# A Helical Minibinder Against an Asp/Glu/Hydantoin Racemase

The starting design was a minibinder of 63 residues that laid three helices against an Asp/Glu/hydantoin racemase from the Rhizobium/Agrobacterium group.

Target: MAQVRKLTFIHTVPALESFFSSLASERLPDWQLSSISDESLLLQTIERGHVGEDVADRLAKHVDDAKNGGSSAIIVTCSTLGEAVDALAAKTVTPLYRIDRGMAEKAVSQASTIGVLATLPTTLDPTTRLLQQTAERLNRRCKFVPRLCSDAFARLRNGDREGHDALVRDAYEALSSDVELVVLAQASMARALHSSPQHRPYLTSPELGMDHIAGLLRLSRMSSD

Starting binder: MSFEEFIETEEFWEEAQRFLEKFQRYFEEKYRENNGGGELTEEDREEIRDKLDLLGMIYFNFA

Predicted structure:
Amino acid sequence: MAQVRKLTFIHTVPALESFFSSLASERLPDWQLSSISDESLLLQTIERGHVGEDVADRLAKHVDDAKNGGSSAIIVTCSTLGEAVDALAAKTVTPLYRIDRGMAEKAVSQASTIGVLATLPTTLDPTTRLLQQTAERLNRRCKFVPRLCSDAFARLRNGDREGHDALVRDAYEALSSDVELVVLAQASMARALHSSPQHRPYLTSPELGMDHIAGLLRLSRMSSD
Amino acid sequence: MSFEEFIETEEFWEEAQRFLEKFQRYFEEKYRENNGGGELTEEDREEIRDKLDLLGMIYFNFA
């Protein structure tokens, strides 16, 4: 009987389980899928204003649980934890991936002037750092133009979805005139752009991240065979 | 279903709203405990609002 490889997702938002399971089923149909969701990682990060040591320890515990449960690969879907994932991946034999690296690699590979659009600075800064680190690692010279659309999130929180989308669209149009490519630090911003023509493409992390990781996992299997 | 299609569903937005409301209640309870069960101060409410803004961003910047 053929060995079935197991992919485990670690989420901080349980509502994402069905979406990522669907992406993985399409790209890795022969893999068994499993999910761990731990909202406390978000709760404690919010209380502290950054990813603390106790959050990193809880993440490491979930990674160990996934490894002991037979996982061949582990994906963490929370971009806020991405730097903690990188640190842990350096110590972990089981492949461990952050979801936003595929987007960053594609952006750096396709363009020399890249806009980074966000509605909050706590998302803008980590995404910009990932892009800068990716350009350095790939020996690419890139200019990054961060843009904060600070009022858009407040509109969304207050139930004004149309107001949020209009502000995001305006910020995107302004930024896209100055750059070759726009990265959305918050994939949810894509809703504002989905139904509108745009002069320049934009990138988000979910599909690009899964495409990237699935490609790595297929190559790893070929190497083992 | 694409990610863009997923985040346009009413189910997604209802879940996101319930998530933020759950965390609002969690923070309100925590701050009341710190006050010995007393009412939230305006400073407490402002701090809770800031935490919910950050949490909402994390929720909507998944992936």
């Amino acid at each position: 009987m053929a060995q079935v490889r197991k992919l485990t997702f670690i989420h901080t938002v349980p509502a994402l389980e069905s979406f990522f399971s669907s992406l993985a089923s399409e790209r890795l149909p022969d893999w068994q899928l499993s999910s761990i969701s731990d909202e406390s990682l978000l709760l404690q990060t919010i209380e502290r204003g950054h990813v603390g040591e106790d959050v990193a320890d809880r993440l490491a515990k979930h990674v160990d649980d996934a490894k002991n449960g037979g996982s061949s690969a582990i994906i963490v879907t929370c971009s806020t934890l991405g730097e903690a994932v990188d640190a842990l991946a350096a110590k972990t034999v089981t492949p461990l991936y952050r979801i936003d690296r595929g987007m960053a690699e594609k952006a750096v590979s396709q363009a020399s002037t890249i806009g980074v659009l966000a509605t909050l600075p706590t998302t803008l800064d980590p995404t910009t750092r990932l892009l800068q680190q990716t350009a350095e690692r790939l020996n690419r010279r890139c200019k990054f133009v961060p843009r904060l659309c600070s009022d858009a999130f407040a509109r969304l929180r207050n139930g004004d979805r149309e107001g949020h989308d209009a502000l995001v669209r305006d910020a995107y149009e302004a930024l896209s005139s100055d750059v070759e490519l726009v990265v959305l630090a918050q994939a949810s911003m894509a809703r504002a752009l989905h139904s509108s023509p745009q002069h320049r493409p934009y990138l988000t992390s979910p599909e690009l991240g899964m495409d990237h990781i699935a490609g790595l996992l297929r190559l790893s299997r070929m190497s083992s065979d | 279903m694409s990610f863009e299609e997923f985040i346009e569903t009413e189910e997604f937005w209802e879940e996101a709203q319930r998530f933020l409301e759950k965390f609002q209640r969690y923070f309100e309870e925590k701050y009341r405990e710190n006050n010995g069960g007393g009412e939230l101060t305006e400073e407490d409410r402002e701090e809770i609002r800031d935490k919910l803004d950050l949490l909402g961003m994390i929720y909507f910047n998944f992936a």

Helix 1 rested on the target's Phe19, Ala187 and Pro206. Helix 2 followed the target helix bearing Glu39, Leu43 and Glu47. Helix 3 ran from the target's Arg157 past Ile46 and Leu120, ending in a short tail beside Phe20.

All structures and outcomes here are computed predictions, plausible but untested by experiment. Each candidate was made by mutating the template, the best binder up to that point.

## Helix 3, the tail and the flanking helices

The Lys51Leu candidate seemingly matched the template in predicted affinity. Lys51 had leaned on the target's Ile46, whereas leucine found no lasting partner, so that contact appeared dispensable. The template was kept.

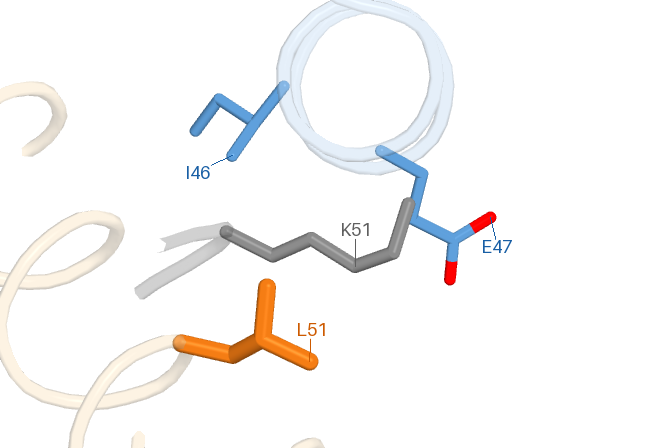
Lys51Leu near the target's Ile46 and Glu47, with the old side chain gray, the new one orange and target residues blue. Each close-up shows one of several predicted models, with close polar atoms joined by dashes; only those that persist from model to model count as bonds in the text.

Once Tyr59Arg was made, the binder was expected to grip about as tightly as the template, which stayed. Both side chains lay against the target's Val13, suggesting that arginine's hydrocarbon stem could substitute for the ring.

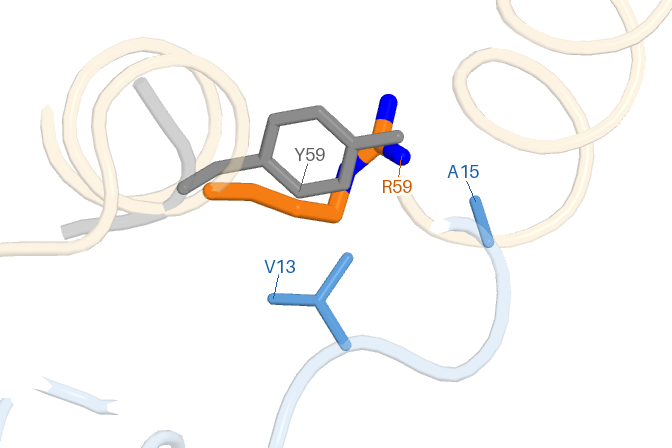
Tyr59Arg beside the target's Val13 and Ala15.

Carrying Glu4Tyr, Glu10Tyr, Trp13Glu and Ala63Tyr, the binder was impaired in modelled binding and was set aside. Glu4 had touched the target's Ala190 and His194, Glu10 had grazed Arg161, and Trp13 had covered Leu156 and Arg161. Ala63 had nestled against the target's Phe20, where tyrosine may have been too large. The candidate could not be placed reliably, leaving the cause uncertain.

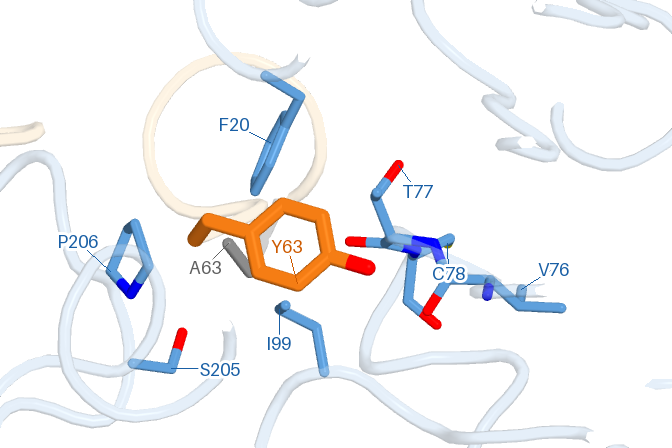
Ala63Tyr, laid onto the template's pose, near the target's Phe20, Thr77 and Pro206.

Phe6Trp, Glu8Ile, Lys22Arg and Phe60Ile together left predicted affinity about the same and were not retained. Trp6 added the target's Leu16 to its contact with Phe19, Ile8 reached His194 as well as Arg191, and Arg22 preserved the salt bridge to Glu39. Ile60 lost the target's Leu156, so gains and losses may have cancelled.

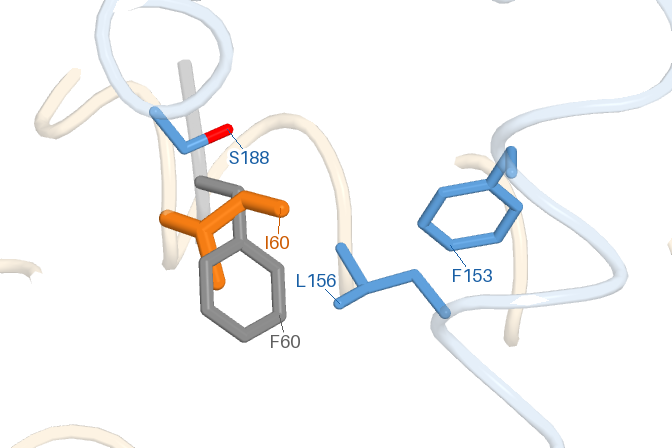
Phe60Ile near the target's Phe153, Leu156 and Ser188.

With Phe62Ala, the binder was predicted to hold the target more tightly. The phenyl ring had rested on the target's Leu16; alanine instead touched Val13 and formed a backbone-to-backbone hydrogen bond with Cys78. The smaller side chain probably let the tail approach the target's main chain. This became the template.

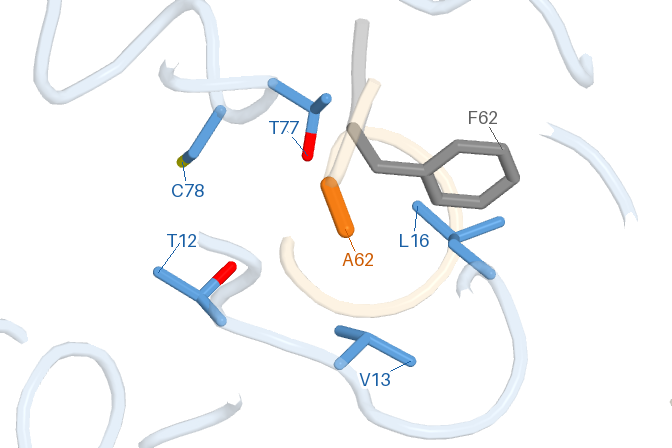
Phe62Ala among the target's Val13, Leu16 and Cys78.

## The faces of helices 2 and 3

Carrying Phe19Leu, the binder improved in modelled binding. Leucine kept the contact with the target's Glu39 and exchanged Leu42 for Val13. Meanwhile the binder's Phe23 gained the target's Leu42 and Ile46, and Phe27 also reached Ile46, suggesting that less bulk let helix 2 settle onto this nonpolar patch. The mutation was carried forward.

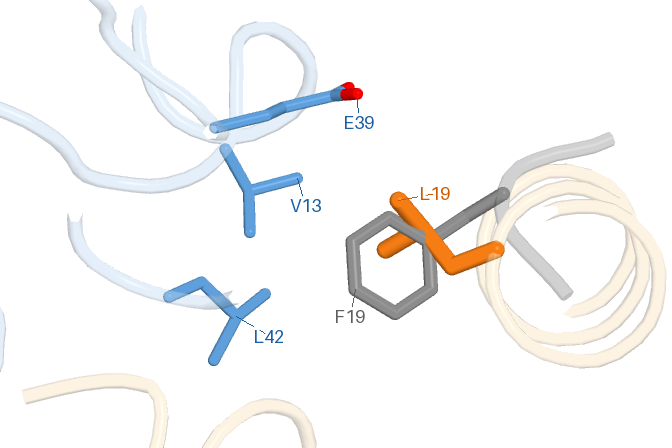
Phe19Leu beside the target's Val13, Glu39 and Leu42.

The candidate combining Glu15Asn, Lys22His, Met57Tyr and Asn61Ile had far lower predicted affinity and was dropped. Asn15 still touched the target's Ala15, but His22 lost the salt bridge to Glu39. Tyr57 left the target's Leu120 for Leu156, Arg157 and Gly159, while Ile61 gave up asparagine's hydrogen bonds to the backbone of Ala185 and Gln186. The whole binder shifted, and no single mutation could be blamed.

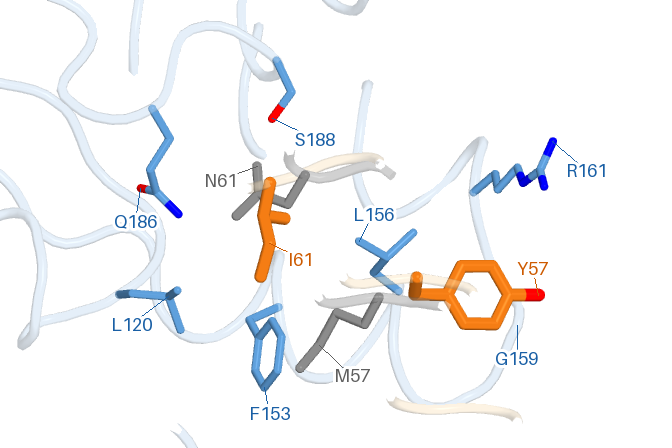
Asn61Ile and Met57Tyr near the target's Leu120, Leu156 and Gln186, with the old binder laid onto the new pose.

Once Trp13Tyr, Leu19His, Leu55Phe and Ile58Tyr were made, a looser grip was expected, so the template stood. Tyr13 retained only the target's Arg161, and His19 hydrogen-bonded to Glu39 but left Val13. Phe55 and Tyr58 both pressed on the target's Ile46, while the binder's Phe23 lost Leu42. The added rings may have crowded this patch, although none was tested alone.

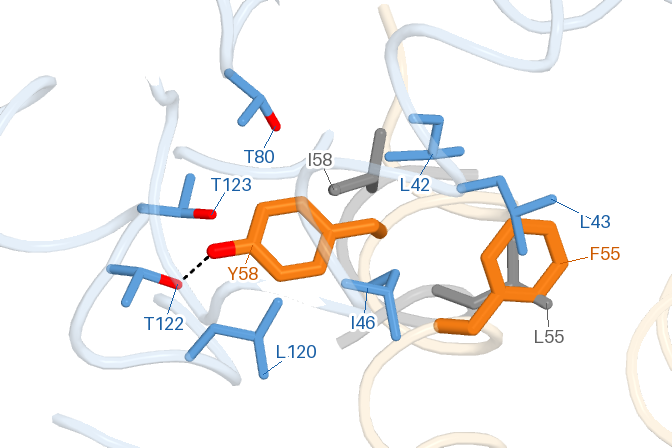
Ile58Tyr and Leu55Phe near the target's Leu42, Ile46 and Thr80.

## Helix 1 and the polar contacts of helices 2 and 3

With Ser2Thr, Phe3Tyr, Trp13Leu and Met57Glu, modelled binding improved, and all four entered the template. Thr2 remained peripheral, Tyr3 reproduced phenylalanine's contacts, and Leu13 gave up tryptophan's hold on the target's Leu156, Arg161 and Arg191. Glu57 kept the target's Leu120, added Phe153 and hydrogen-bonded to Gln186. That pairing of a nonpolar stem with a polar tip was a plausible source of the gain, but was not isolated.

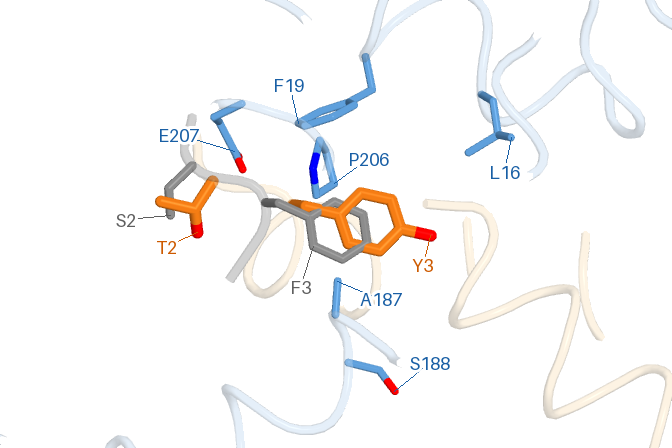
Phe3Tyr and Ser2Thr near the target's Phe19, Pro206 and Glu207.

The Phe23Tyr candidate appeared equal to the template in predicted affinity and was not adopted. Tyrosine hydrogen-bonded to the target's Glu39 and kept Leu43, but left Leu42 and Ile46. A polar bond had apparently been bought with nonpolar packing.

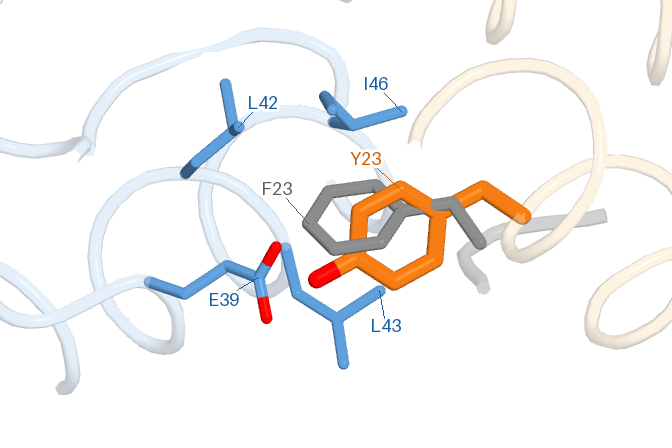
Phe23Tyr beside the target's Glu39, Leu42, Leu43 and Ile46.

Once Ile58Lys was made, the binder was expected to grip more tightly. Like isoleucine, lysine touched the target's Leu42, but its amino group also hydrogen-bonded to the side chains of Thr122 and Thr123 and the backbone of Thr122. Its length seemed suited to crossing a greasy surface to reach polar atoms beyond. This candidate replaced the template.

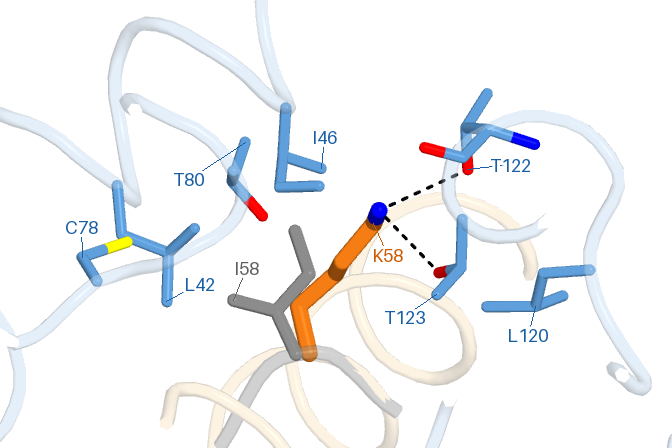
Ile58Lys near the target's Leu42, Thr122 and Thr123.

Carrying Lys22Arg, now on its own, the binder was essentially unchanged in modelled binding. Either side chain formed the salt bridge with the target's Glu39, so charge probably mattered more than shape. Lysine stayed.

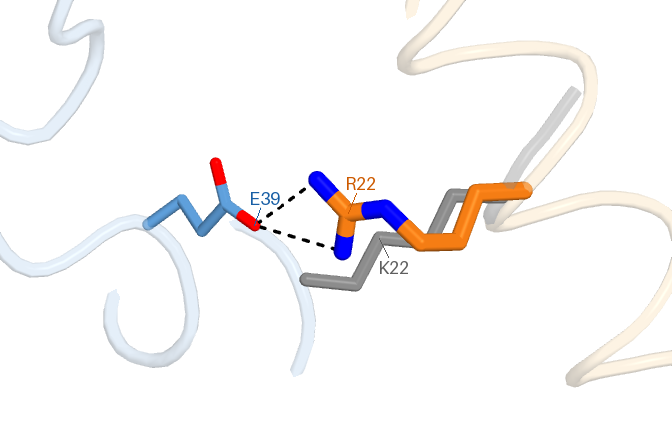
Lys22Arg opposite the target's Glu39.

Lys51Leu, applied to the current template, gave about the same predicted affinity. Here lysine had hydrogen-bonded to the backbone of the target's Glu47, while leucine merely brushed Ile46. The position again seemed to contribute little, and the template was kept.

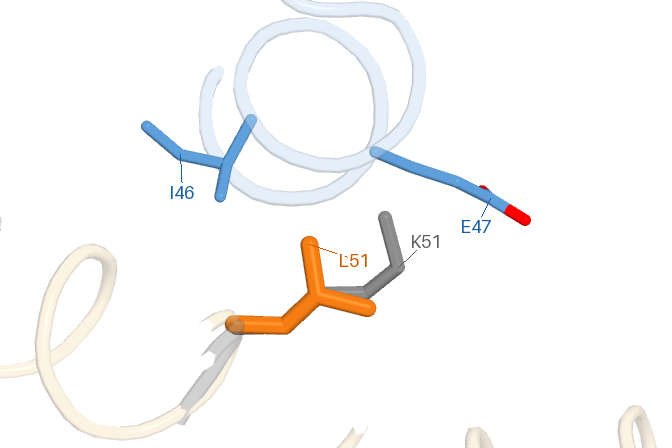
Lys51Leu beside the target's Ile46 and Glu47.

## The chain ends and the charged contacts

With Phe6Val, Ala16Met, Arg49Glu and Ala63Ile, the predicted grip was looser, and the candidate was discarded. Val6 kept the target's Phe19 but lost Ala15 and Leu16, and position 16 of the binder made no lasting contact before or after. Glu49 removed both a like-charge approach to the target's Arg157 and a hydrogen bond to its backbone. Ile63 exchanged a backbone bond to the target's Ser205 for one to Ala187. The binder's Tyr3 also lost Pro206 and Glu207, suggesting a disturbance where the chain ends met the target.

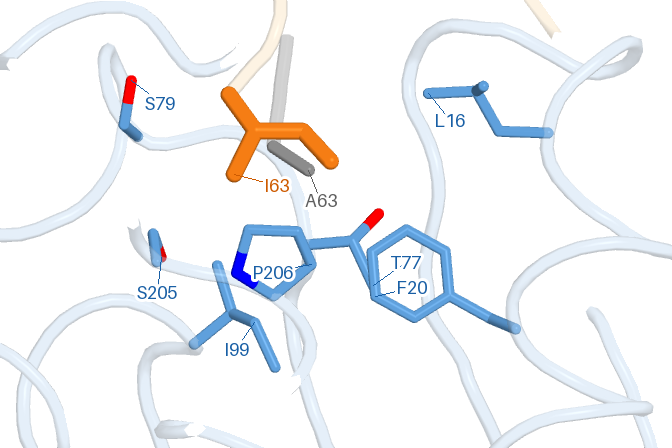
Ala63Ile among the target's Phe20, Ser205 and Pro206.

Carrying Asp53Lys, the binder was impaired in modelled binding. Aspartate had formed a salt bridge with the target's Arg157; lysine still touched that residue but brought a like charge. The binder's Arg49 also lost its bond there. The charge reversal was the likely cause, and aspartate was retained.

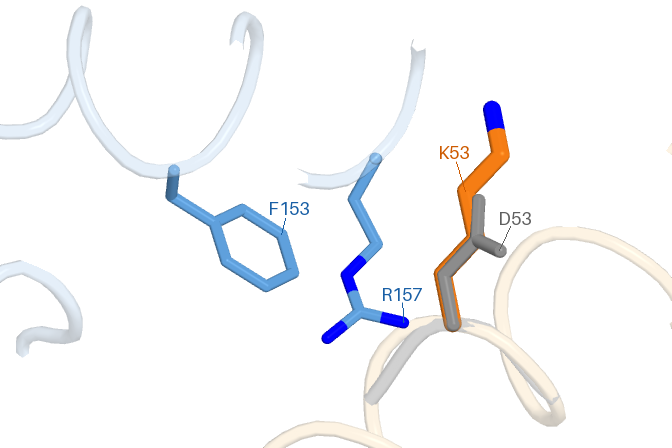
Asp53Lys near the target's Phe153 and Arg157.

The Tyr26Arg candidate had lower predicted affinity and was not kept. Tyrosine had lain across the target's Leu43 and Glu47, hydrogen-bonding to the latter. Arginine kept Leu43 and made a salt bridge with Glu47, but no longer packed against it, and the binder's Lys58 lost a bond to Thr122. A new ion pair apparently could not replace the ring's fit.

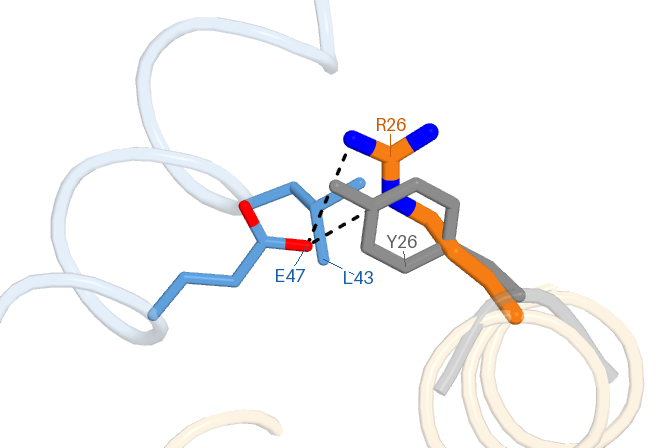
Tyr26Arg beside the target's Leu43 and Glu47.

Once Phe6Lys, Glu8Gln, Phe23Tyr and Lys58Arg were made, the binder was expected to grip far more loosely, and the template stood. Lys6 hydrogen-bonded to the target's Ser18 and the backbone of Ala15 but lost Leu16, while Gln8 forfeited salt bridges to Arg161 and Arg191. Tyr23, previously neutral alone, again bonded to the target's Glu39. Arg58 bonded to the target's Ser79, Thr80 and Thr123 but left Thr122, and the binder's Lys22 lost its salt bridge. The damage could not be apportioned among the mutations.

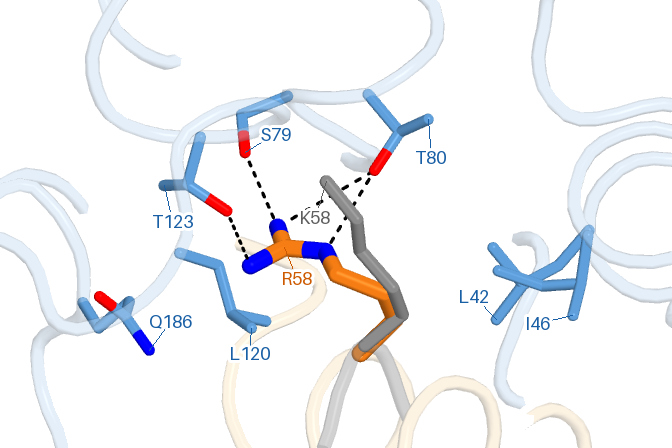
Lys58Arg near the target's Leu42, Ser79, Thr80 and Thr123.

## What the target favors

The best design carried Ser2Thr, Phe3Tyr, Trp13Leu, Phe19Leu, Met57Glu, Ile58Lys and Phe62Ala. It was predicted to bind far better than the start, with a confidently modelled interface.

Best binder: MTYEEFIETEEFLEEAQRLLEKFQRYFEEKYRENNGGGELTEEDREEIRDKLDLLGEKYFNAA

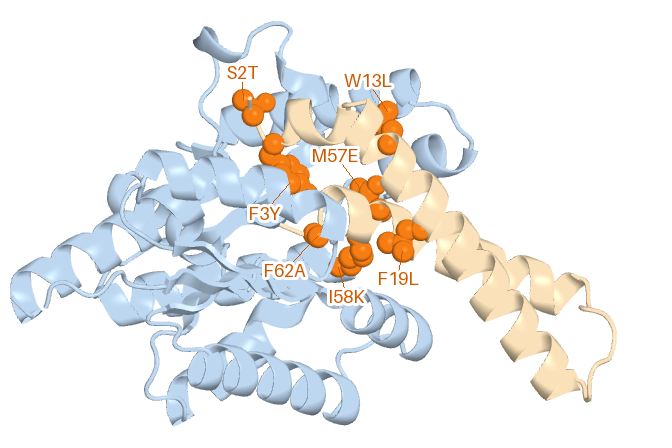
The whole final complex, with the target pale blue, the binder pale orange and side chains that differ from the start as orange spheres.

Single mutations gave the firmest guidance. The predictions favored a small residue at binder position 62, allowing backbone bonds near the target's Cys78 and Ser79; leucine over phenylalanine at 19; and lysine at 58, reaching the target's Thr122 and Thr123. They also favored an acid at 53, facing the target's Arg157, and tyrosine at 26, lying over Leu43 and Glu47. Positions 51 and 59 tolerated the substitutions tried, 22 accepted lysine or arginine, and 23 accepted phenylalanine or tyrosine.

Grouped mutations pointed more tentatively to aromatic residues at binder positions 3 and 6 against the target's Leu16 and Phe19, Glu57 and Asn61 near its Gln186, and alanine at 63 beside its Phe20. The predictions argued against bulk in the tail, positive charge at 53, and trading well-fitted packing for a polar bond simply because one was available.